The target is the phosphocarrier protein HPr from Paenibacillus.

Target sequence: MRVHDITVPKHLNSLDLQELSRHASKFSSNVTIRYDQENSHQVEVDVKSLLGMLLMPIEEGTHITIVTKGSDEKEAIDSICDFFIN

Starting binder sequence: MSEDAREALRIFEERLDRIIRNNDLRALRKLARDVRMIARISEEGREVQEIMIEIARERLSEENFRRFMAIVNQ

Structure prediction before any mutation:
């Protein structure tokens, strides 16, 4: 399992989220984003699910955790993190 | 409703249309799992889930709506 914390550097529009979800789907690993809701409830969103990604309330400055688990988890986490940086 | 929520509804309807045309039970189950998840993501996600459920109630056969809701309620 690989884990990486990110502060979202900029707002992601629906096209960005579609591209991210499509990109994540190339990996066999599970790819999730975790973030805290009010009342310290942690929410997980499957990055491969475009419906979930579109409804995730992330904006510039949101603290999220990317988690990958599977045979290509290292490649997956590196690639997903690069999407946010670039 | 946000722009992202409108896009989610559009995508949901496209997937639902294909499921109905193809009678694709595997895709129906996958769609239901996504619909189950979105209510936990945000308050807007809960509102959008309610709309998706109503669309599914109107469009799916009685049997397939029961299959869909069995997963959504898990």
């Amino acid at each position: 399992m690989r884990v990486h914390d990110i502060t979202v550097p900029k707002h992601l529009n629906s096209l960005d989220l579609q591209e991210l979800s499509r990109h994540a789907s190339k990996f066999s690993s599970n790819v999730t984003i975790r973030y805290d809701q009010e009342n310290s409830h942690q929410v997980e969103v499957d990055v491969k699910s475009l419906l979930g990604m579109l409804l995730m309330p992330i904006e510039e400055g949101t603290h999220i955790t990317i988690v990958t688990k599977g045979s290509d988890e290292k490649e997956a986490i590196d690639s997903i993190c690069d999407f946010f940086i670039n | 409703m946000s722009e992202d929520a409108r896009e989610a509804l559009r995508i949901f309807e496209e997937r639902l249309d294909r499921i109905i045309r193809n009678n694709d039970l595997r895709a129906l189950r996958k769609l239901a799992r996504d619909v189950r998840m979105i209510a936990r993501i945000s308050e807007e996600g809960r509102e959008v889930q309610e709309i998706m459920i109503e669309i599914a109630r109107e469009r799916l056969s009685e049997e397939n709506f029961r299959r869909f809701m069995a997963i959504v309620n898990q």

Every structure and binding outcome described here comes from computational prediction, and none has been measured.

The first step applies D4W and F12M to the starting design. If these edits are made, the binder is predicted to bind the target far worse. Both sit in the binder's first helix, where D4 rests against target L54 and F12 just grazes target L51. The variant has no reliable placement on the target, so its contacts cannot tell us which edit does the damage. The starting design remains the current lead.

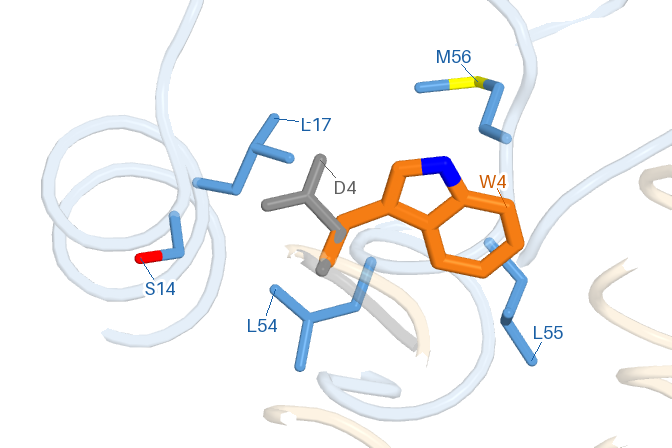
D4W, overlaid on the earlier design's pose, with the old side chain in gray, the new one in orange and target S14, L17, L54, L55 and M56 in blue. Only one of the repeated predictions is pictured each time, with dashes for its possible hydrogen bonds; a bond that most other predictions lack is treated as absent in the text.

Next come I11V in helix 1 and V48I in helix 3. The change is predicted to be about neutral for binding. Valine is a carbon shorter than isoleucine, yet binder V11 still reaches target L50 and L51. Binder position 48 loses its steady contact with target L55, and binder D4 comes off target L54, which suggests that neither contact is essential. The edits are not kept.

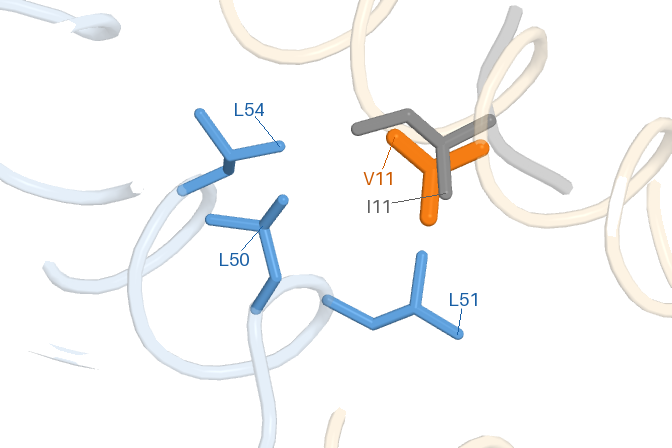
I11V beside target L50, L51 and L54.

With A8L, D34T and G45Y, one edit in each helix, the binder is expected to underperform the current lead by a wide margin. Binder A8 lies against target L54, D34 hydrogen bonds to target S49 and touches L51, and G45 brushes target L55. Enlarging two tiny residues could crowd the interface, and threonine gives up aspartate's carboxylate. Without a dependable bound structure, both explanations are guesses.

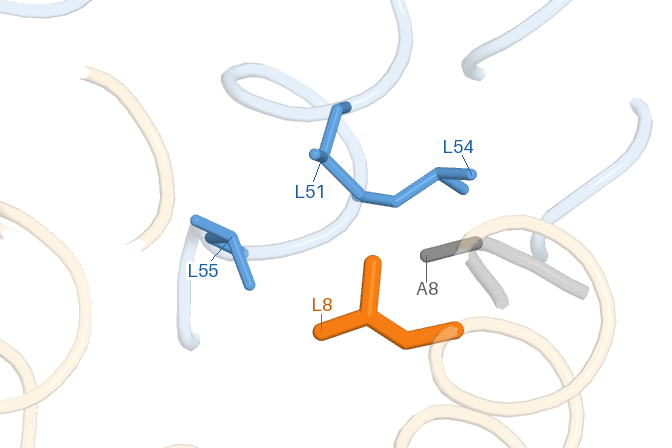
A8L near target L51, L54 and L55.

For R40L and I41M, at the end of helix 2, the predicted outcome against the current lead is a loss. Binder M41 keeps the isoleucine's backbone hydrogen bonds to target Y35 and Q37, along with its packing against V45, G52, L55 and M56. Binder L40 even adds a backbone bond to target Q37, which the arginine only skimmed. Next door, however, binder S42 loses its hydrogen bond to the backbone of target L55, a possible source of the decline.

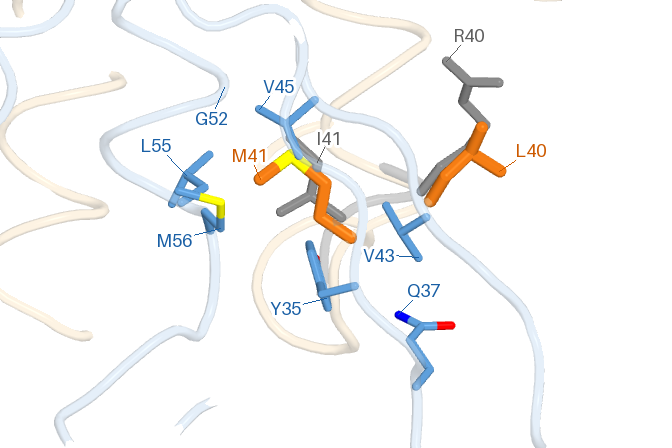
I41M and R40L among target Y35, Q37, V45, L55 and M56.

The following step pairs I11F with I41V, and the computed binding call is a large loss. In the current lead, binder I11 meets target L50 and L51, while I41 nestles among target V45, G52, L55 and M56. One edit adds bulk and the other removes it, perhaps upsetting the fit at both patches. The model cannot place the variant with confidence, so the cause stays open.

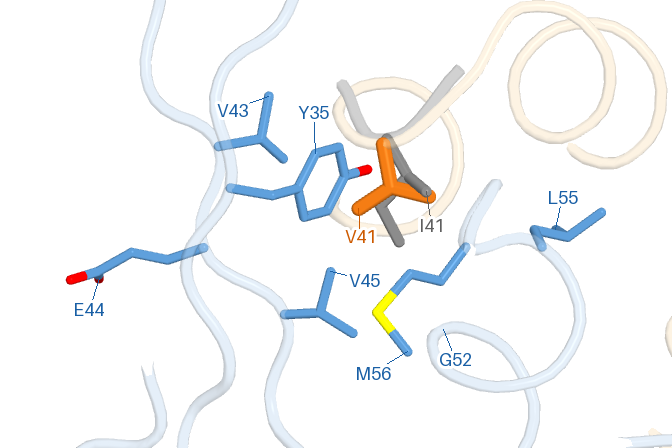
I41V, overlaid on the earlier design's pose, with target Y35, V45, G52, L55 and M56.

A8Q and E44Y likely make the design a much looser binder than the current lead, according to the prediction. Binder A8 offers target L54 only a methyl group, and E44, early in helix 3, hardly reaches target L55. No convincing complex emerges. A longer, polar glutamine may be a poor partner for the leucine, though the tyrosine could also be responsible.

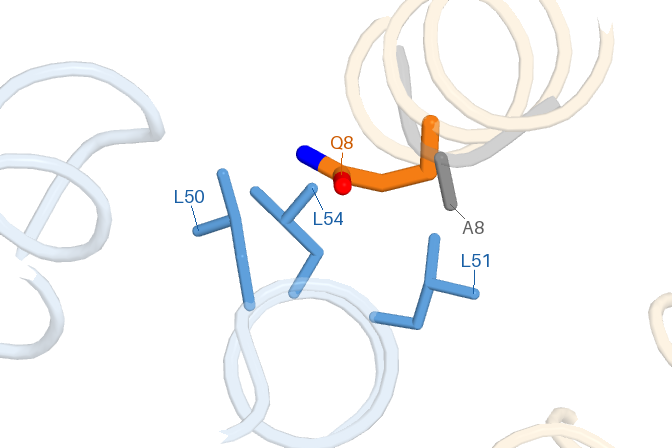
A8Q, overlaid on the earlier design's pose, near target L50, L51 and L54.

If A8F and I38V are made, the binder is expected to bind far worse. Phenylalanine puts a large ring where the alanine met target L54, while valine trims the helix 2 side chain that leans on target L51 and L55. The variant finds no settled position. Since phenylalanine is hydrophobic, any trouble at binder position 8 may have more to do with size than polarity.

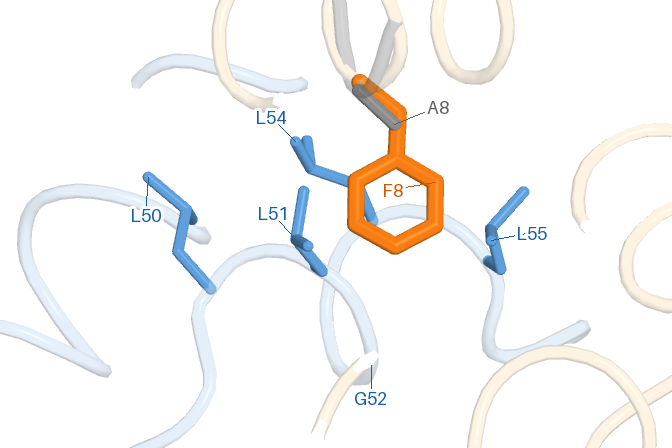
A8F, overlaid on the earlier design's pose, with target L50, L51, L54 and L55.

The combination of A5W, F12I and L31V hurts predicted binding badly. All three original residues are on the fringe of the interface, with binder A5 grazing target L55, and F12 and L31 grazing target L51. Such light contacts do little to explain why the variant cannot be placed reliably. The edits may instead disturb how the binder's first two helices fit together.

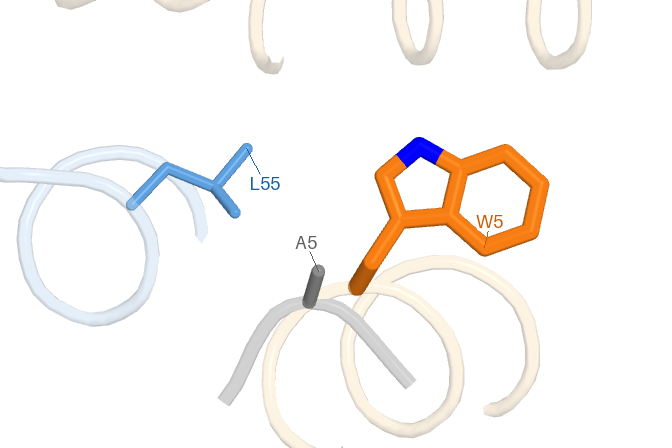
A5W next to target L55.

Given D4F, I41Q and S42M, the binder falls far short of the current lead in predicted binding. These edits alter the contact between binder D4 and target L54, put a polar amide into the greasy site around target V45 and L55, and enlarge a loop serine that bonds to the backbone of target L55 and touches P57. There is no trustworthy new structure to separate these effects.

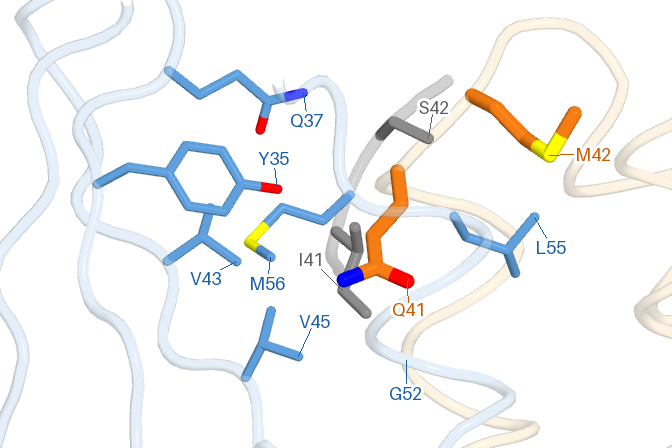
I41Q and S42M with target Y35, Q37, V45, L55 and M56.

For D4M, D34S and R40Y, the modelled outcome is a large loss relative to the current lead. The binder sits differently on the target. Its position 4 moves from target L54 to S49, while position 34 leaves target S49 and L51 for L55 and the backbone of L54. Binder Y40 has no lasting contact, where arginine had faint ones. The shift suggests that the bond from D34 to target S49 helps orient the binder, although that edit is not tested alone.

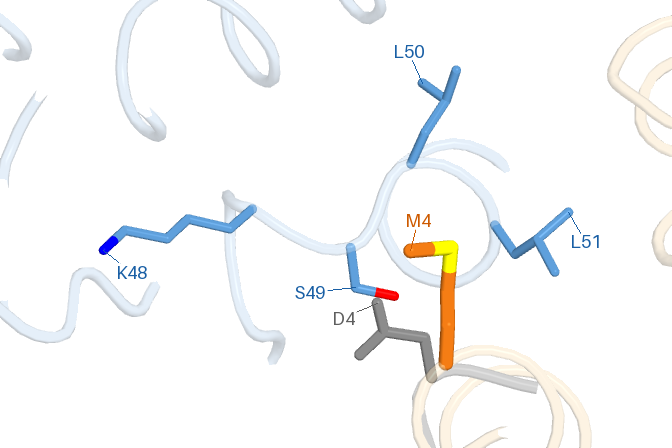
D4M, with the old binder overlaid on the new pose, beside target K48, S49, L50 and L51.

Another step combines D4R, I41V and E50P. The predicted binding call is a gain. Where binder D4 simply rested on target L54, R4 also lies along L17 and hydrogen bonds to the backbones of L12, M56 and I58. Arginine suits such a site, since its long stem can pack against leucines while its tip donates bonds to backbone carbonyls. Nearby, binder E7 moves from target L54 to S14.

Binder V41 keeps the backbone bonds to target Y35 and Q37 and still touches V45 and L55, though no longer G52 or M56. Position 50, in helix 3, has no stable target contact before or after. The arginine is the most plausible contributor, but the step does not isolate it. All three edits go into the current lead.

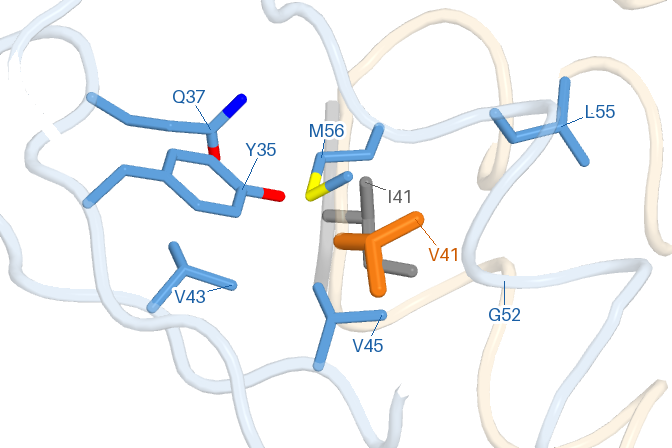
I41V among target Y35, Q37, V45, G52, L55 and M56.

On this new background, F12L and S42W are predicted to make a much looser binder. Binder F12 now sits against target L51, and S42 still bonds to the backbone of target L55 beside P57. The variant has no well-defined bound position. Tryptophan may be too large for the loop site, or leucine may not fill the space left by the ring.

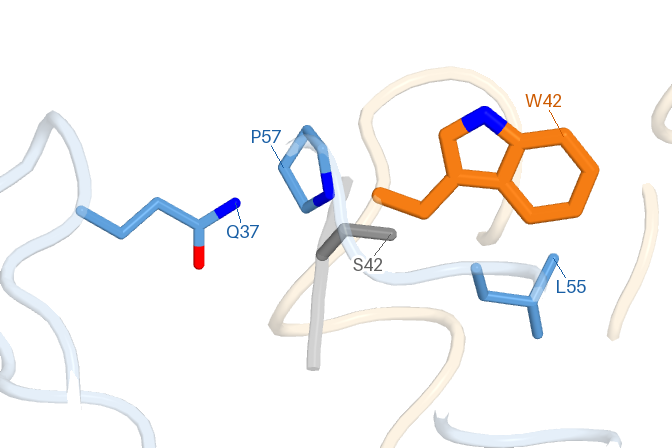
S42W with target Q37, L55 and P57.

If A8Y and I38V are made, the model has the binder binding far worse than the current lead. Binder A8 is tucked against target L54 and L55, and I38 against L51 and L55. As with the earlier pairing of A8F and I38V, no credible complex forms. Crowding at position 8 fits both results, but so does a cost from the shared valine.

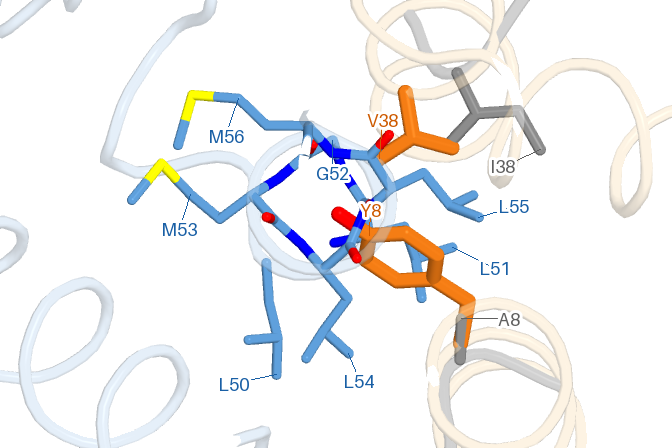
A8Y and I38V, overlaid on the earlier design's pose, with target L50, L51, L54 and L55.

The E3K and M52F change is roughly neutral for computed binding. In helix 1, lysine gives up the hydrogen bond from binder E3 to target S14. In helix 3, phenylalanine touches target L51 just as methionine did. Elsewhere, binder D34 gains bonds to the backbones of target L51 and G52, and binder A8 loses target L55. These shifts may cancel out, and the current lead stays.

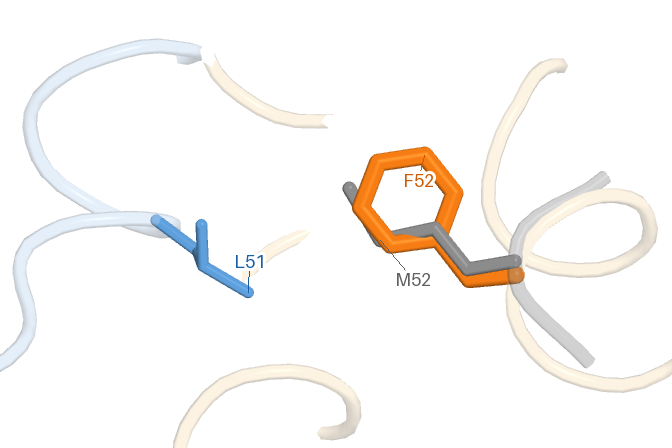
M52F beside target L51.

With I11K and V41Q, the binder is predicted to perform much like the current lead. Binder K11 loses the isoleucine's contact with target L51 but keeps L50, and turns packing against Q18 into a hydrogen bond. Binder Q41 retains the backbone bonds to target Y35 and Q37 and the contact with V45, trades L55 for V43 and G52, and bonds to the G52 backbone. Binder E3 also engages target S14 more fully, and E7 regains target L54. New polar contacts seem to offset lost hydrophobic ones. Neither edit is carried forward.

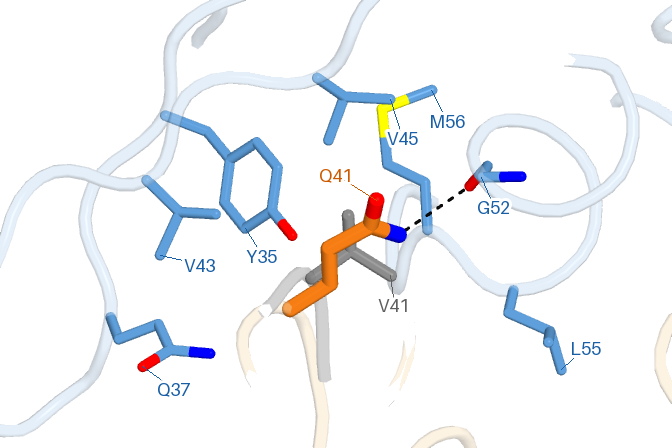
V41Q among target Y35, Q37, V43, V45, G52 and L55.

For I11Y and R15Y, a turn apart on helix 1, the predicted outcome against the current lead is a wash. Binder Y11 stays on target L50 and L51 but drops Q18, and position 15 gives up a marginal contact with target L51. A ring evidently fits at position 11 in this background, so bulk alone is a doubtful explanation for the earlier I11F result. The current lead is unchanged.

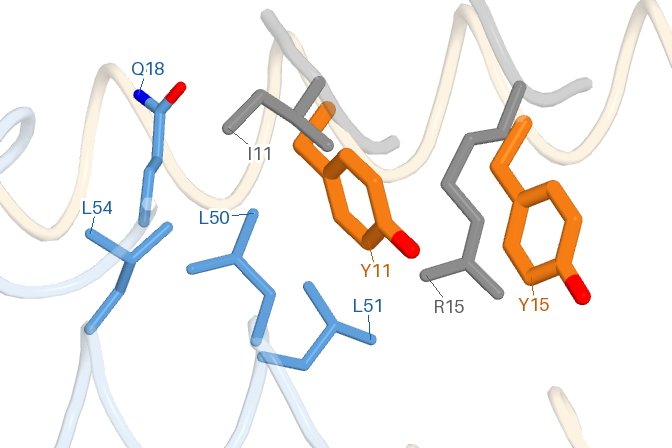
I11Y and R15Y near target Q18, L50, L51 and L54.

For I38M together with Q49L, the computed binding call is a gain. Binder M38 meets the same target residues as the isoleucine, L51 and L55, and position 49 in helix 3 has no steady hold on the target in either form. Binder E3 adds packing against target S14 and a bond to its backbone, D34 adds a bond to the backbone of target L50, and A8 loses target L55. Flexible methionine may let helix 2 settle more comfortably, or leucine may stabilize the binder itself. Both edits are kept.

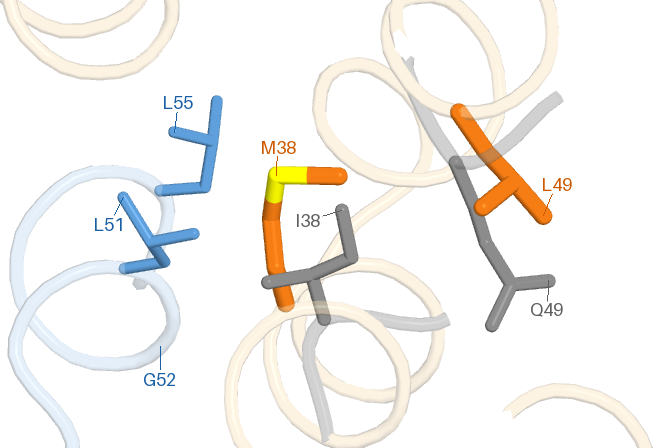
I38M and Q49L with target L51, G52 and L55.

That makes the best design the one carrying D4R, I38M, I41V, Q49L and E50P. It is predicted to bind far better than the start, with a confidently modelled interface.

Final binder sequence: MSERAREALRIFEERLDRIIRNNDLRALRKLARDVRMMARVSEEGREVLPIMIEIARERLSEENFRRFMAIVNQ

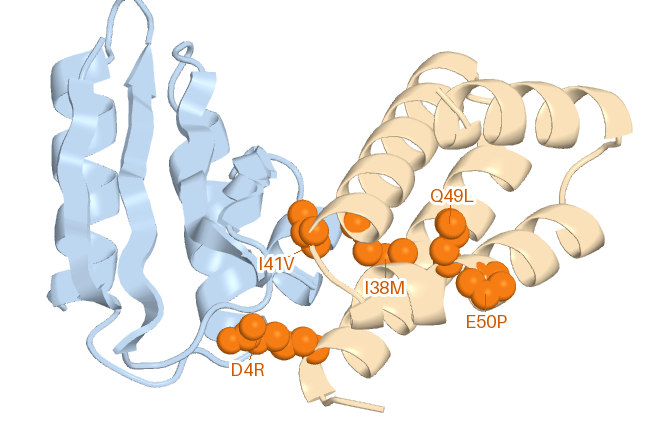
The whole final complex, with the target in pale blue, the binder in pale orange and the side chains that differ from the start as orange spheres.

For this target, the predictions favor a binder that covers the leucines L50, L51, L54 and L55 with hydrophobic side chains and places hydrogen bonds around them. Binder A8, I11, M38 and M52 supply the cover, with M37 against target V45 and S49. Position 8 appears to need a small residue, and methionine suits position 38. Position 11 is more forgiving, with valine, lysine and tyrosine all appearing in neutral steps, and position 52 can take phenylalanine.

Around that patch, the predictions favor an arginine at binder position 4 to reach the target's backbone, an aspartate at 34 to bond with target S49 and the backbone just beyond it, and a small serine at 42 to bond with the backbone of target L55. Binder position 41 engages target Y35 and Q37 through backbone bonds that survive several side chains, with valine in the best design. Binder E3 and E7 add bonds to target S14 and Q18, though E3 looks replaceable.

The predictions argue against enlarging binder A8 or S42, putting large hydrophobic residues at position 4, replacing F12 or D34, and shrinking position 38 to valine. Each of those edits came with others, so they are warnings drawn from recurring patterns, and their individual effects remain untested.